# Designing an antibody Fv against ribosomal protein L38e

The starting design is an antibody Fv that sits against a mostly helical surface of its target, ribosomal protein L38e from leotiomyceta. All structures and binding outcomes here come from computational prediction, and none from experiment.

Target: MPSQVTDIKEFIEICRRKDASSAHVKKTSPQQIKFKVRCNRYLYTLVLKDQDKAEKLKQSLPPSLTISDVPKKNQKGKRVAK

Starting design: VH: QVQLQQSGPELVRPGASVKMSCKASGYDFTSYYMHWVKQRPGQALEWIGMIFPLVGLPTLNQKFRGKATLNVDKSSNTAYMQLSSLTSEDSAVYYCARLKGKDTYWGQGTTLTVSS VL: DIQMTQSPASLSASVGETVTITCRASENIKKFLTWYQQKQGKSPQLLVYNANNLGEGVPSRFSGSGSGTQFSLKINSLQPEDFGGYFCQHILYPPYTFGGGTKLEVK

Predicted starting complex, target first:
């Protein structure tokens, strides 16, 4: 069962664990940005509404953690590929 | 220009506590960790810990658990470190720093002297 | 905890010489290593980040190399302003430990 985390502090601490291997960031709507971190036992999910907080959180993640973005469509119809 | 301005030198007695500050300017204080580093005279740098100002989350080197406490005040763009139960081993220069690849900046240091 | 072993602890050299300082990590830190310069009585300053990228305004006579567990800082054609302290630091995961430092002195 996916593990949902509601506290940014708790999510950051999970990301700093030695068993955290990768993270995914996806904007699913204008007010929903999902962060997922894969650990040995669980996939932890944090959902944010604030894009500014989401960008700051993304910058704060450990450099050892592999981070991938899901491409998004902007107003000009362009897609940012990773 | 990014600047990290640290509080002035401190002379304190053993057993006391001290609180030093690091005021950030020239960037978004909540976007970056603030790190704290100790350097005794003639010795290597020692990482104390860091704090993420957005949420006030500290991460400490276990060596400094019970010794150092990290806090921030977002309204004044200031990070704080308190050192408790001071001994002569705590006499050092203490730096705050933003350690983020090319975006790395250091404060000027705060000298702490613990003297009986 | 990741231990950083820096060598040499001190080094004497003349202006115009080329010197190399090394750091070894106790485990694989990929390229997450930073080099700093520290002049006596001053704060550390960034030289190299992510093992081999020069900081802004750092002269091209400085170069960093290595990955994994073995890293080097090379200074070509030493200038008078290059004498001082040098430290490495890993930034893989906390605690972000430093090497013991190298004091570069004029011969």
């Amino acid at each position: 069962m996916p593990s949902q985390v509601t506290d940014i502090k708790e999510f950051i601490e999970i990301c700093r664990r030695k068993d955290a291997s990768s993270a995914h960031v996806k904007k699913t709507s204008p007010q929903q940005i999902k962060f997922k971190v894969r650990c040995n036992r669980y996939l932890y999910t944090l959902v944010l509404k604030d894009q500014d907080k989401a960008e700051k959180l993304k910058q704060s993640l450990p450099p050892s953690l592999t981070i991938s973005d899901v491409p998004k469509k902007n107003q000009k119809g362009k897609r940012v590929a990773k | 220009q990014v600047q990290l301005q640290q509080s002035g030198p401190e002379l304190v007695r053993p057993g006391a506590s001290v609180k030093m500050s690091c005021k950030a300017s020239g960037y978004d204080f909540t976007s970056y960790y603030m790190h704290w580093v100790k350097q005794r005279p003639g010795q290597a740098l020692e990482w104390i810990g860091m704090i993420f100002p957005l949420v006030g989350l500290p991460t400490l080197n276990q060596k400094f658990r019970g010794k150092a406490t990290l806090n921030v005040d977002k309204s004044s763009n200031t990070a704080y470190m308190q050192l408790s139960s001071l001994t002569s081993e705590d006499s050092a220069v203490y730096y705050c720093a933003r350690l983020k690849g090319k975006d790395t900046y250091w404060g000027q240091g705060t000298t702490l002297t613990v003297s009986s | 905890d990741i231990q950083m072993t820096q060598s040499p602890a001190s080094l004497s050299a003349s202006v115009g010489e080329t010197v190399t300082i090394t750091c070894r990590a106790s485990e694989n830190i990929k390229k997450f290593l930073t080099w700093y310069q520290q002049k006596q009585g001053k704060s550390p300053q960034l030289l190299v980040y992510n093992a081999n990228n020069l900081g802004e305004g750092v002269p091209s006579r400085f170069s960093g190399s290595g990955s994994g567990t073995q890293f080097s800082l090379k200074i070509n054609s030493l200038q008078p302003e290059d004498f001082g302290g040098y430290f490495c630091q890993h930034i893989l995961y906390p605690p972000y430990t430093f090497g013991g430092g190298t004091k570069l002195e004029v011969k």

Numbering runs sequentially along each chain. Binder residues are marked VH or VL, and unmarked residues belong to the target.

CDR-H2 lays VH Phe52, VH Leu54, VH Val55 and VH Leu57 across Ile8, Lys9, Ile12, Lys53, Lys56 and Ser60. CDR-H1 reaches Lys56, Arg16 and Ser60, CDR-H3 touches Gln59, and VL meets Arg16, Pro63 and Ser64. Each design is built on and compared with the template, the best design so far.

## VH Phe52→Ile

Q: VH Phe52 packs against Ile12, Lys56 and Ser60. Can isoleucine take its place?

A: The design ranks far worse and has no reliable pose. A shorter, β-branched side chain probably fits this spot poorly.

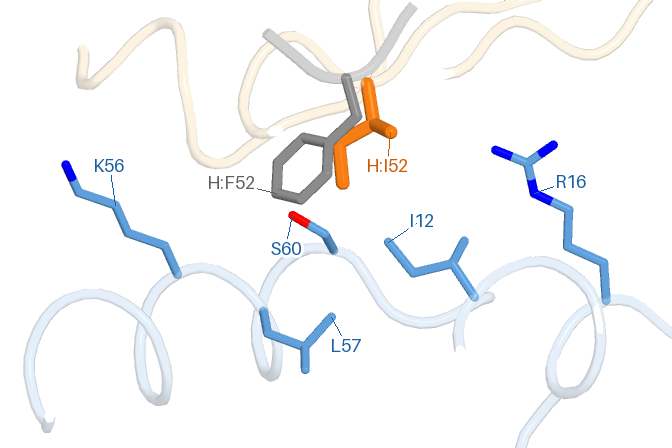
VH Phe52→Ile near Ile12, Lys56 and Ser60, with the old side chain gray, the new one orange and target residues blue. Dashes in these pictures mark polar contacts in a single prediction; the text follows the consensus of the predictions, so the two can differ.

## VL Pro94→Tyr

Q: VL Pro94 rests against Arg16. What does tyrosine do there?

A: Predicted affinity is higher, and this becomes the template. Tyrosine keeps the contact, while VH Tyr33 gains a hydrogen bond to the Ser60 backbone. An aromatic face may suit arginine's flat, charged end.

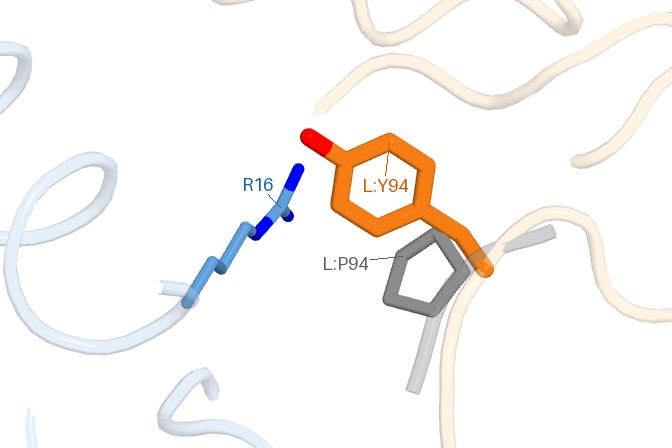
VL Pro94→Tyr beside Arg16.

## VH Ser31→Ala + VL Phe32→Leu

Q: VH Ser31 grazes Lys56 and Gln59, and VL Phe32 lies on Pro63. How does this pair fare?

A: It ranks about the same and is not kept. Alanine packs on Lys56 and bonds to Gln59 through its backbone, and leucine still covers Pro63. VL Lys30 gains a hydrogen bond and VH Tyr33 loses one, so the changes may cancel.

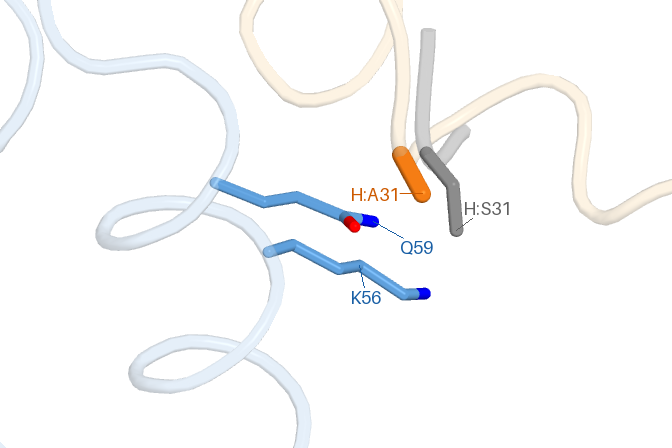
VH Ser31→Ala beside Lys56 and Gln59.

## VH Phe52→Met

Q: What if flexible methionine replaces the ring against Ile12, Lys56 and Ser60?

A: Predicted affinity is essentially unchanged, so the template stays. Methionine leaves Lys56 but packs on Ile12 and Ser60, suggesting that aromaticity is optional.

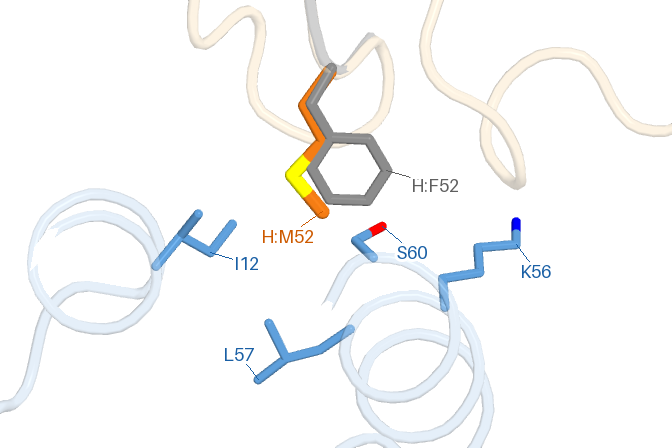
VH Phe52→Met among Ile12, Lys56 and Ser60.

## VH Tyr33→Trp

Q: VH Tyr33 hydrogen-bonds to Arg16 and the Ser60 backbone, and packs on Ser60. How does a larger ring compare?

A: The calculation favors it, making it the new template. Tryptophan gives up the Arg16 bond, keeps the backbone bond and packs across Ile12, Arg16 and Ser60. That broader coverage probably helps. VH Tyr32 also bonds to Gln59, and VH Leu57 reaches Glu13.

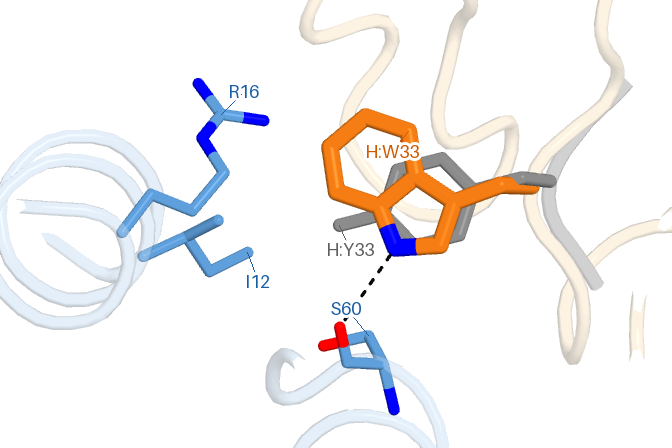
VH Tyr33→Trp with Ile12, Arg16 and Ser60.

## VH Lys100→Arg

Q: VH Lys100 hydrogen-bonds to the Gln59 backbone. Does the type of positive side chain matter?

A: The ranking hardly moves, and lysine stays. Arginine only brushes Gln59, and the VH Tyr32 bond and a salt bridge from VL Glu27 to Lys18 disappear. These contacts seem to contribute little.

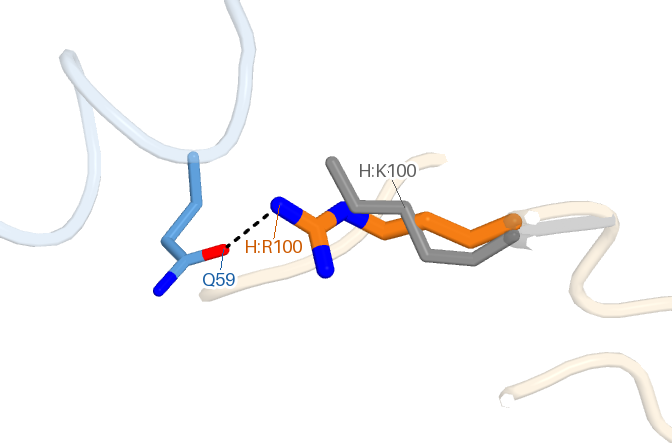
VH Lys100→Arg beside Gln59.

## VH Asp28→Tyr

Q: VH Asp28 forms a salt bridge with Lys56. What happens with tyrosine instead?

A: Predicted affinity is lower. Tyrosine finds no lasting contact, so the charge pair is lost with nothing in return, which is the likely cost.

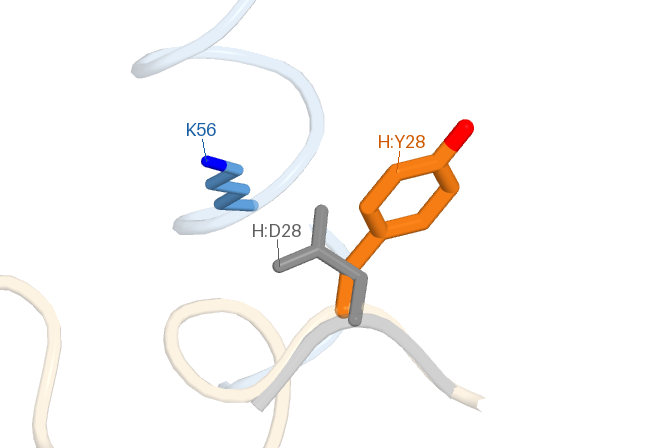
VH Asp28→Tyr near Lys56.

## VH Phe52→His

Q: VH Phe52 now packs on Ile12 and Ser60. How does a polar ring do?

A: It is computed to be strongly unfavorable. Histidine keeps that packing and hydrogen-bonds to Ser60, though VH Val55 leaves Ile8. The new bond may not repay the cost of burying a polar group.

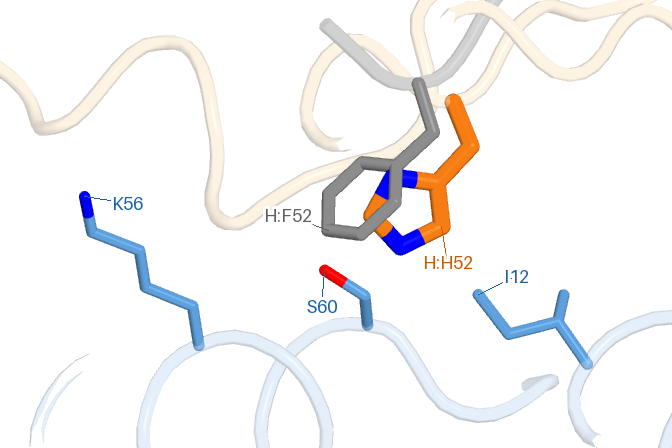
VH Phe52→His among Ile12, Lys56 and Ser60.

## VH Thr30→Glu + VH Ser31→Ala

Q: VH Thr30 hydrogen-bonds to Lys56, while VH Ser31 skims Lys56 and Gln59. What follows from changing both?

A: The design ranks better and becomes the template. Both new residues pack on Lys56, and glutamate forms a salt bridge with it. Charge pairing and closer packing plausibly help, but neither substitution is tested alone.

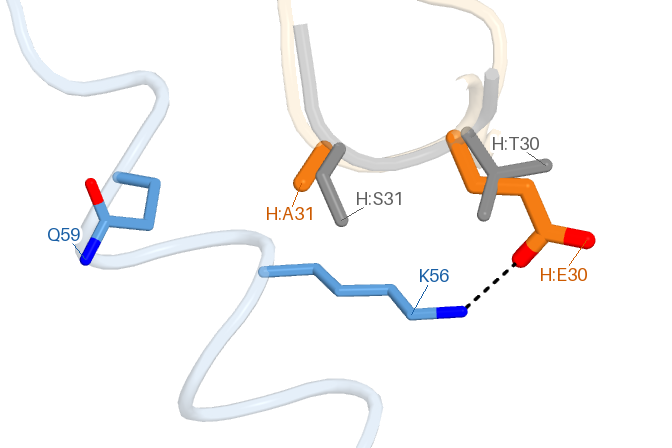
VH Thr30→Glu + VH Ser31→Ala beside Lys56 and Gln59.

## VH Ala31→Val

Q: VH Ala31 sits against Lys56. What does extra bulk bring?

A: The calculation disfavors it. Valine reaches Gln59 too, but VH Asp28 loses its salt bridge, VH Glu30 stops packing on Lys56 and VH Phe52 leaves Ile12. The branch seems to displace its neighbors.

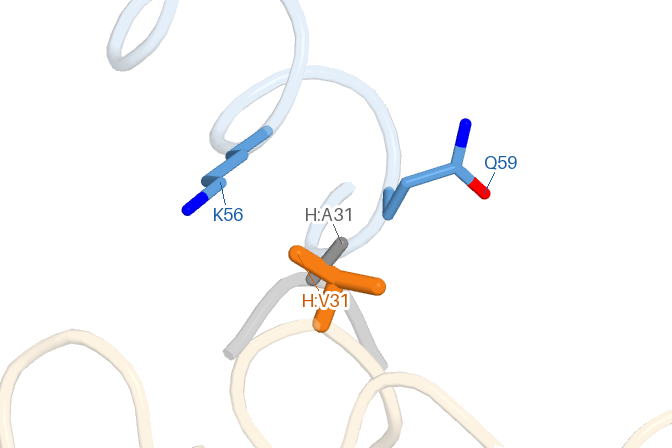
VH Ala31→Val beside Lys56 and Gln59.

## VH Phe52→Glu

Q: With Lys56 nearby, can an acid replace the ring on Ile12 and Ser60?

A: Predicted affinity is much lower. Glutamate touches Ile12 and hydrogen-bonds to Ser60 but forms no salt bridge, and surrounding contacts shift. Burying an unpaired charge is probably expensive.

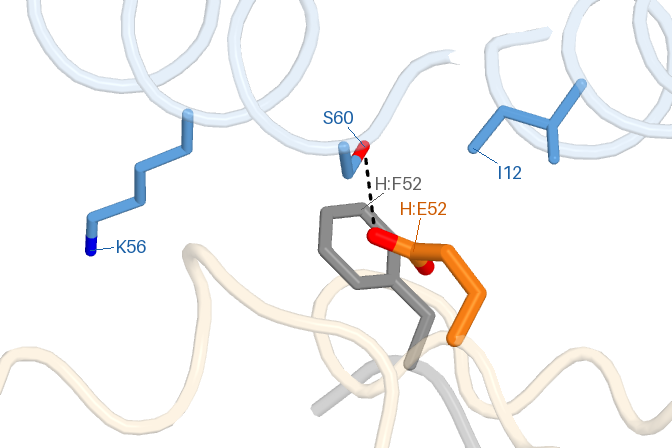
VH Phe52→Glu among Ile12, Lys56 and Ser60.

## VH Leu57→Ile + VH Thr59→Leu

Q: VH Leu57 covers Lys9, Ile12 and Glu13, and VH Thr59 packs on Arg16 and hydrogen-bonds to it. How do these nonpolar replacements compare?

A: They are computed to be about neutral and are not kept. Isoleucine packs on Ile8 and Lys9, and leucine lies on Arg16 without the bond. Alternative packing apparently suffices.

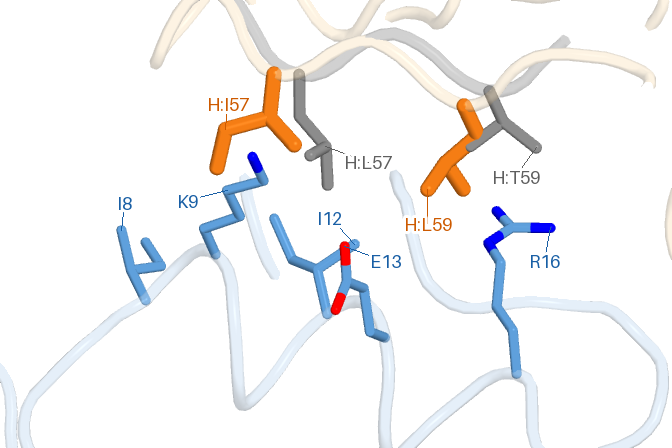
VH Leu57→Ile + VH Thr59→Leu with Ile8, Lys9, Ile12, Glu13 and Arg16.

## VH Leu57→Gly

Q: What if the side chain covering Lys9, Ile12 and Glu13 is removed altogether?

A: The design ranks worse. Glycine scarcely reaches Lys9, and VH Val55 stops packing there. New hydrogen bonds from VH Thr59 and VL Tyr94 to Glu13 seem not to replace the nonpolar cover.

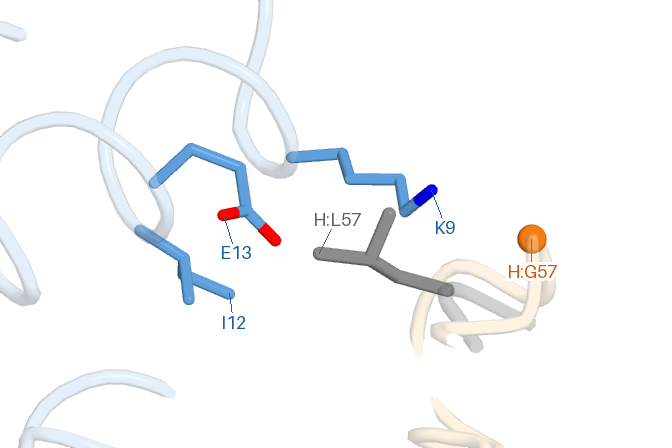
VH Leu57→Gly near Lys9, Ile12 and Glu13.

## VH Phe52→Ile on the current template

Q: VH Phe52 packs on Ile12 and Ser60, with altered neighbors. How does isoleucine fare in this setting?

A: Predicted affinity is lower, though less drastically than before. Isoleucine touches only Ser60, and VH Leu54 shifts from Lys53 to the target's Leu57. Its shape may again be a poor match.

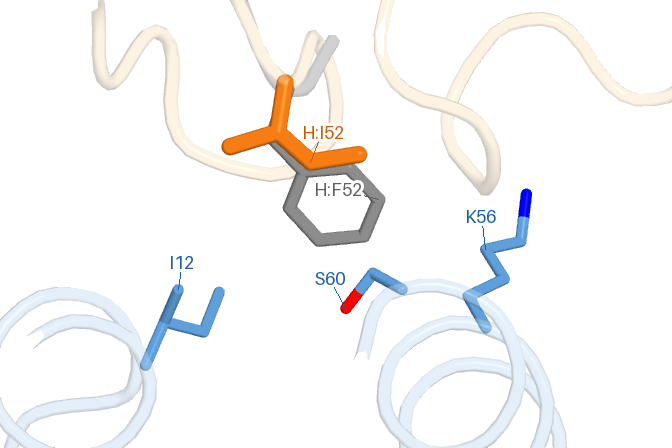
VH Phe52→Ile among Ile12, Lys56 and Ser60.

## VH Thr59→Glu + VL Tyr93→Asp

Q: VH Thr59 bonds to and packs on Arg16, and VL Tyr93 lies on Lys18. What do acids do beside these basic residues?

A: The pair is computed to be unfavorable. Aspartate forms a salt bridge with Arg16, but glutamate lands near Glu13, and Lys18 loses its tyrosine packing and its bridge to VL Glu27. Repulsion, lost packing or both could be responsible.

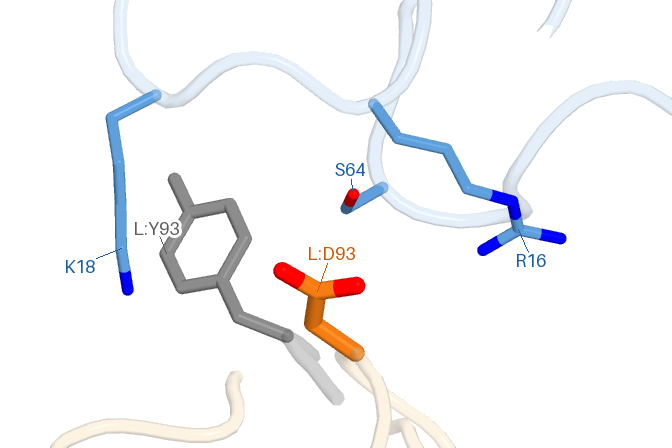
VL Tyr93→Asp with Arg16, Lys18 and Ser64.

## VH Phe52→Ile + VL Phe32→Leu

Q: VH Phe52 covers Ile12 and Ser60, and VL Phe32 covers Pro63. What if both rings go?

A: The design ranks about level with the template, which stays. Isoleucine again touches only Ser60, while leucine spans Pro63 and Ser64, and VL Ile91 reaches Pro63. Since isoleucine alone ranks worse, this VL packing may compensate, even though VH Glu30 loses its salt bridge.

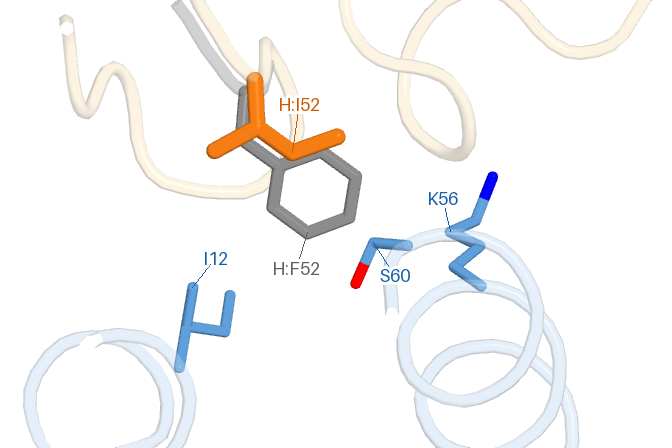
VH Phe52→Ile near Ile12, Lys56 and Ser60.

## VH Phe52→Leu

Q: How does leucine, an isomer of isoleucine, do in place of the ring on Ile12 and Ser60?

A: Predicted affinity is about the same, and phenylalanine stays. Leucine also packs only on Ser60, so losing Ile12 cannot by itself explain isoleucine's result. Branching farther from the backbone may fit more easily.

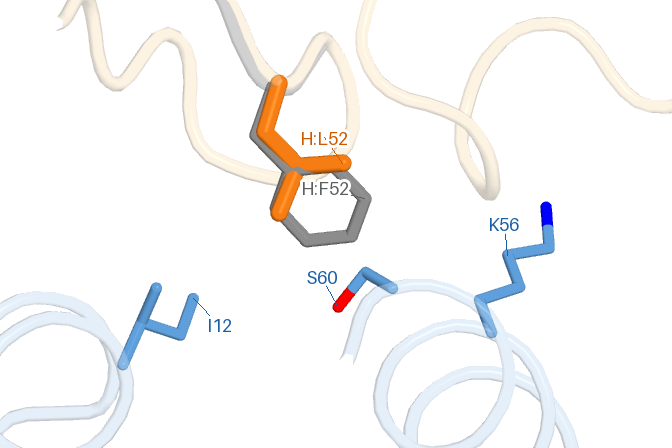
VH Phe52→Leu among Ile12, Lys56 and Ser60.

## VH Phe52→Ser

Q: What if small, polar serine replaces the ring against Ile12 and Ser60?

A: It is disfavored by the calculation. Serine holds no stable contact with the target. VH Val55 moves onto Ile12, but probably cannot fill the vacated space.

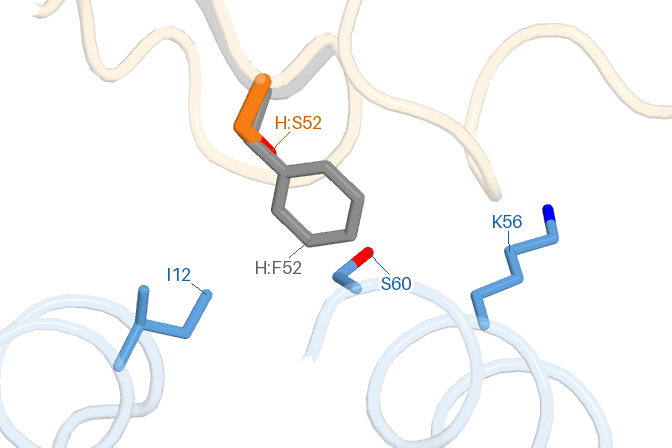
VH Phe52→Ser near Ile12, Lys56 and Ser60.

## What this target wants

The best design carries VH Thr30→Glu + VH Ser31→Ala + VH Tyr33→Trp + VL Pro94→Tyr. It ranks far better than the start, and its interface is predicted with confidence.

Final design: VH: QVQLQQSGPELVRPGASVKMSCKASGYDFEAYWMHWVKQRPGQALEWIGMIFPLVGLPTLNQKFRGKATLNVDKSSNTAYMQLSSLTSEDSAVYYCARLKGKDTYWGQGTTLTVSS VL: DIQMTQSPASLSASVGETVTITCRASENIKKFLTWYQQKQGKSPQLLVYNANNLGEGVPSRFSGSGSGTQFSLKINSLQPEDFGGYFCQHILYYPYTFGGGTKLEVK

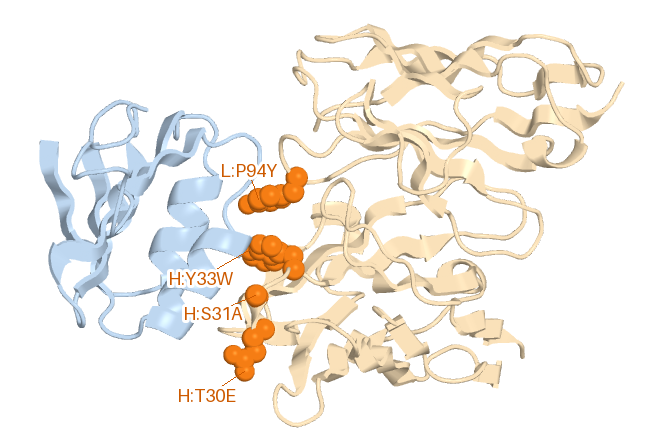
The final complex, with the target pale blue, the binder pale orange and side chains that differ from the start as orange spheres.

The predictions favor nonpolar cover over Ile12 and Ser60, with tryptophan at VH 33 and phenylalanine at VH 52, where methionine or leucine does about as well. VH 57 needs a side chain such as leucine, continuing the strip that VH Leu54 and VH Val55 lay over Lys53, Lys56, Ile8 and Lys9.

Around Lys56, they favor acids at VH 28 and VH 30 together with a small alanine at VH 31. Against Arg16, they favor tyrosine at VL 94. VH 100 accepts lysine or arginine, and VL 32 appears to tolerate leucine against Pro63.

They disfavor polar or charged residues at VH 52, isoleucine there on its own, valine at VH 31, glycine at VH 57, tyrosine at VH 28, and acids together at VH 59 and VL 93. A new hydrogen bond or salt bridge does not guarantee higher predicted affinity, especially when it costs nonpolar contact.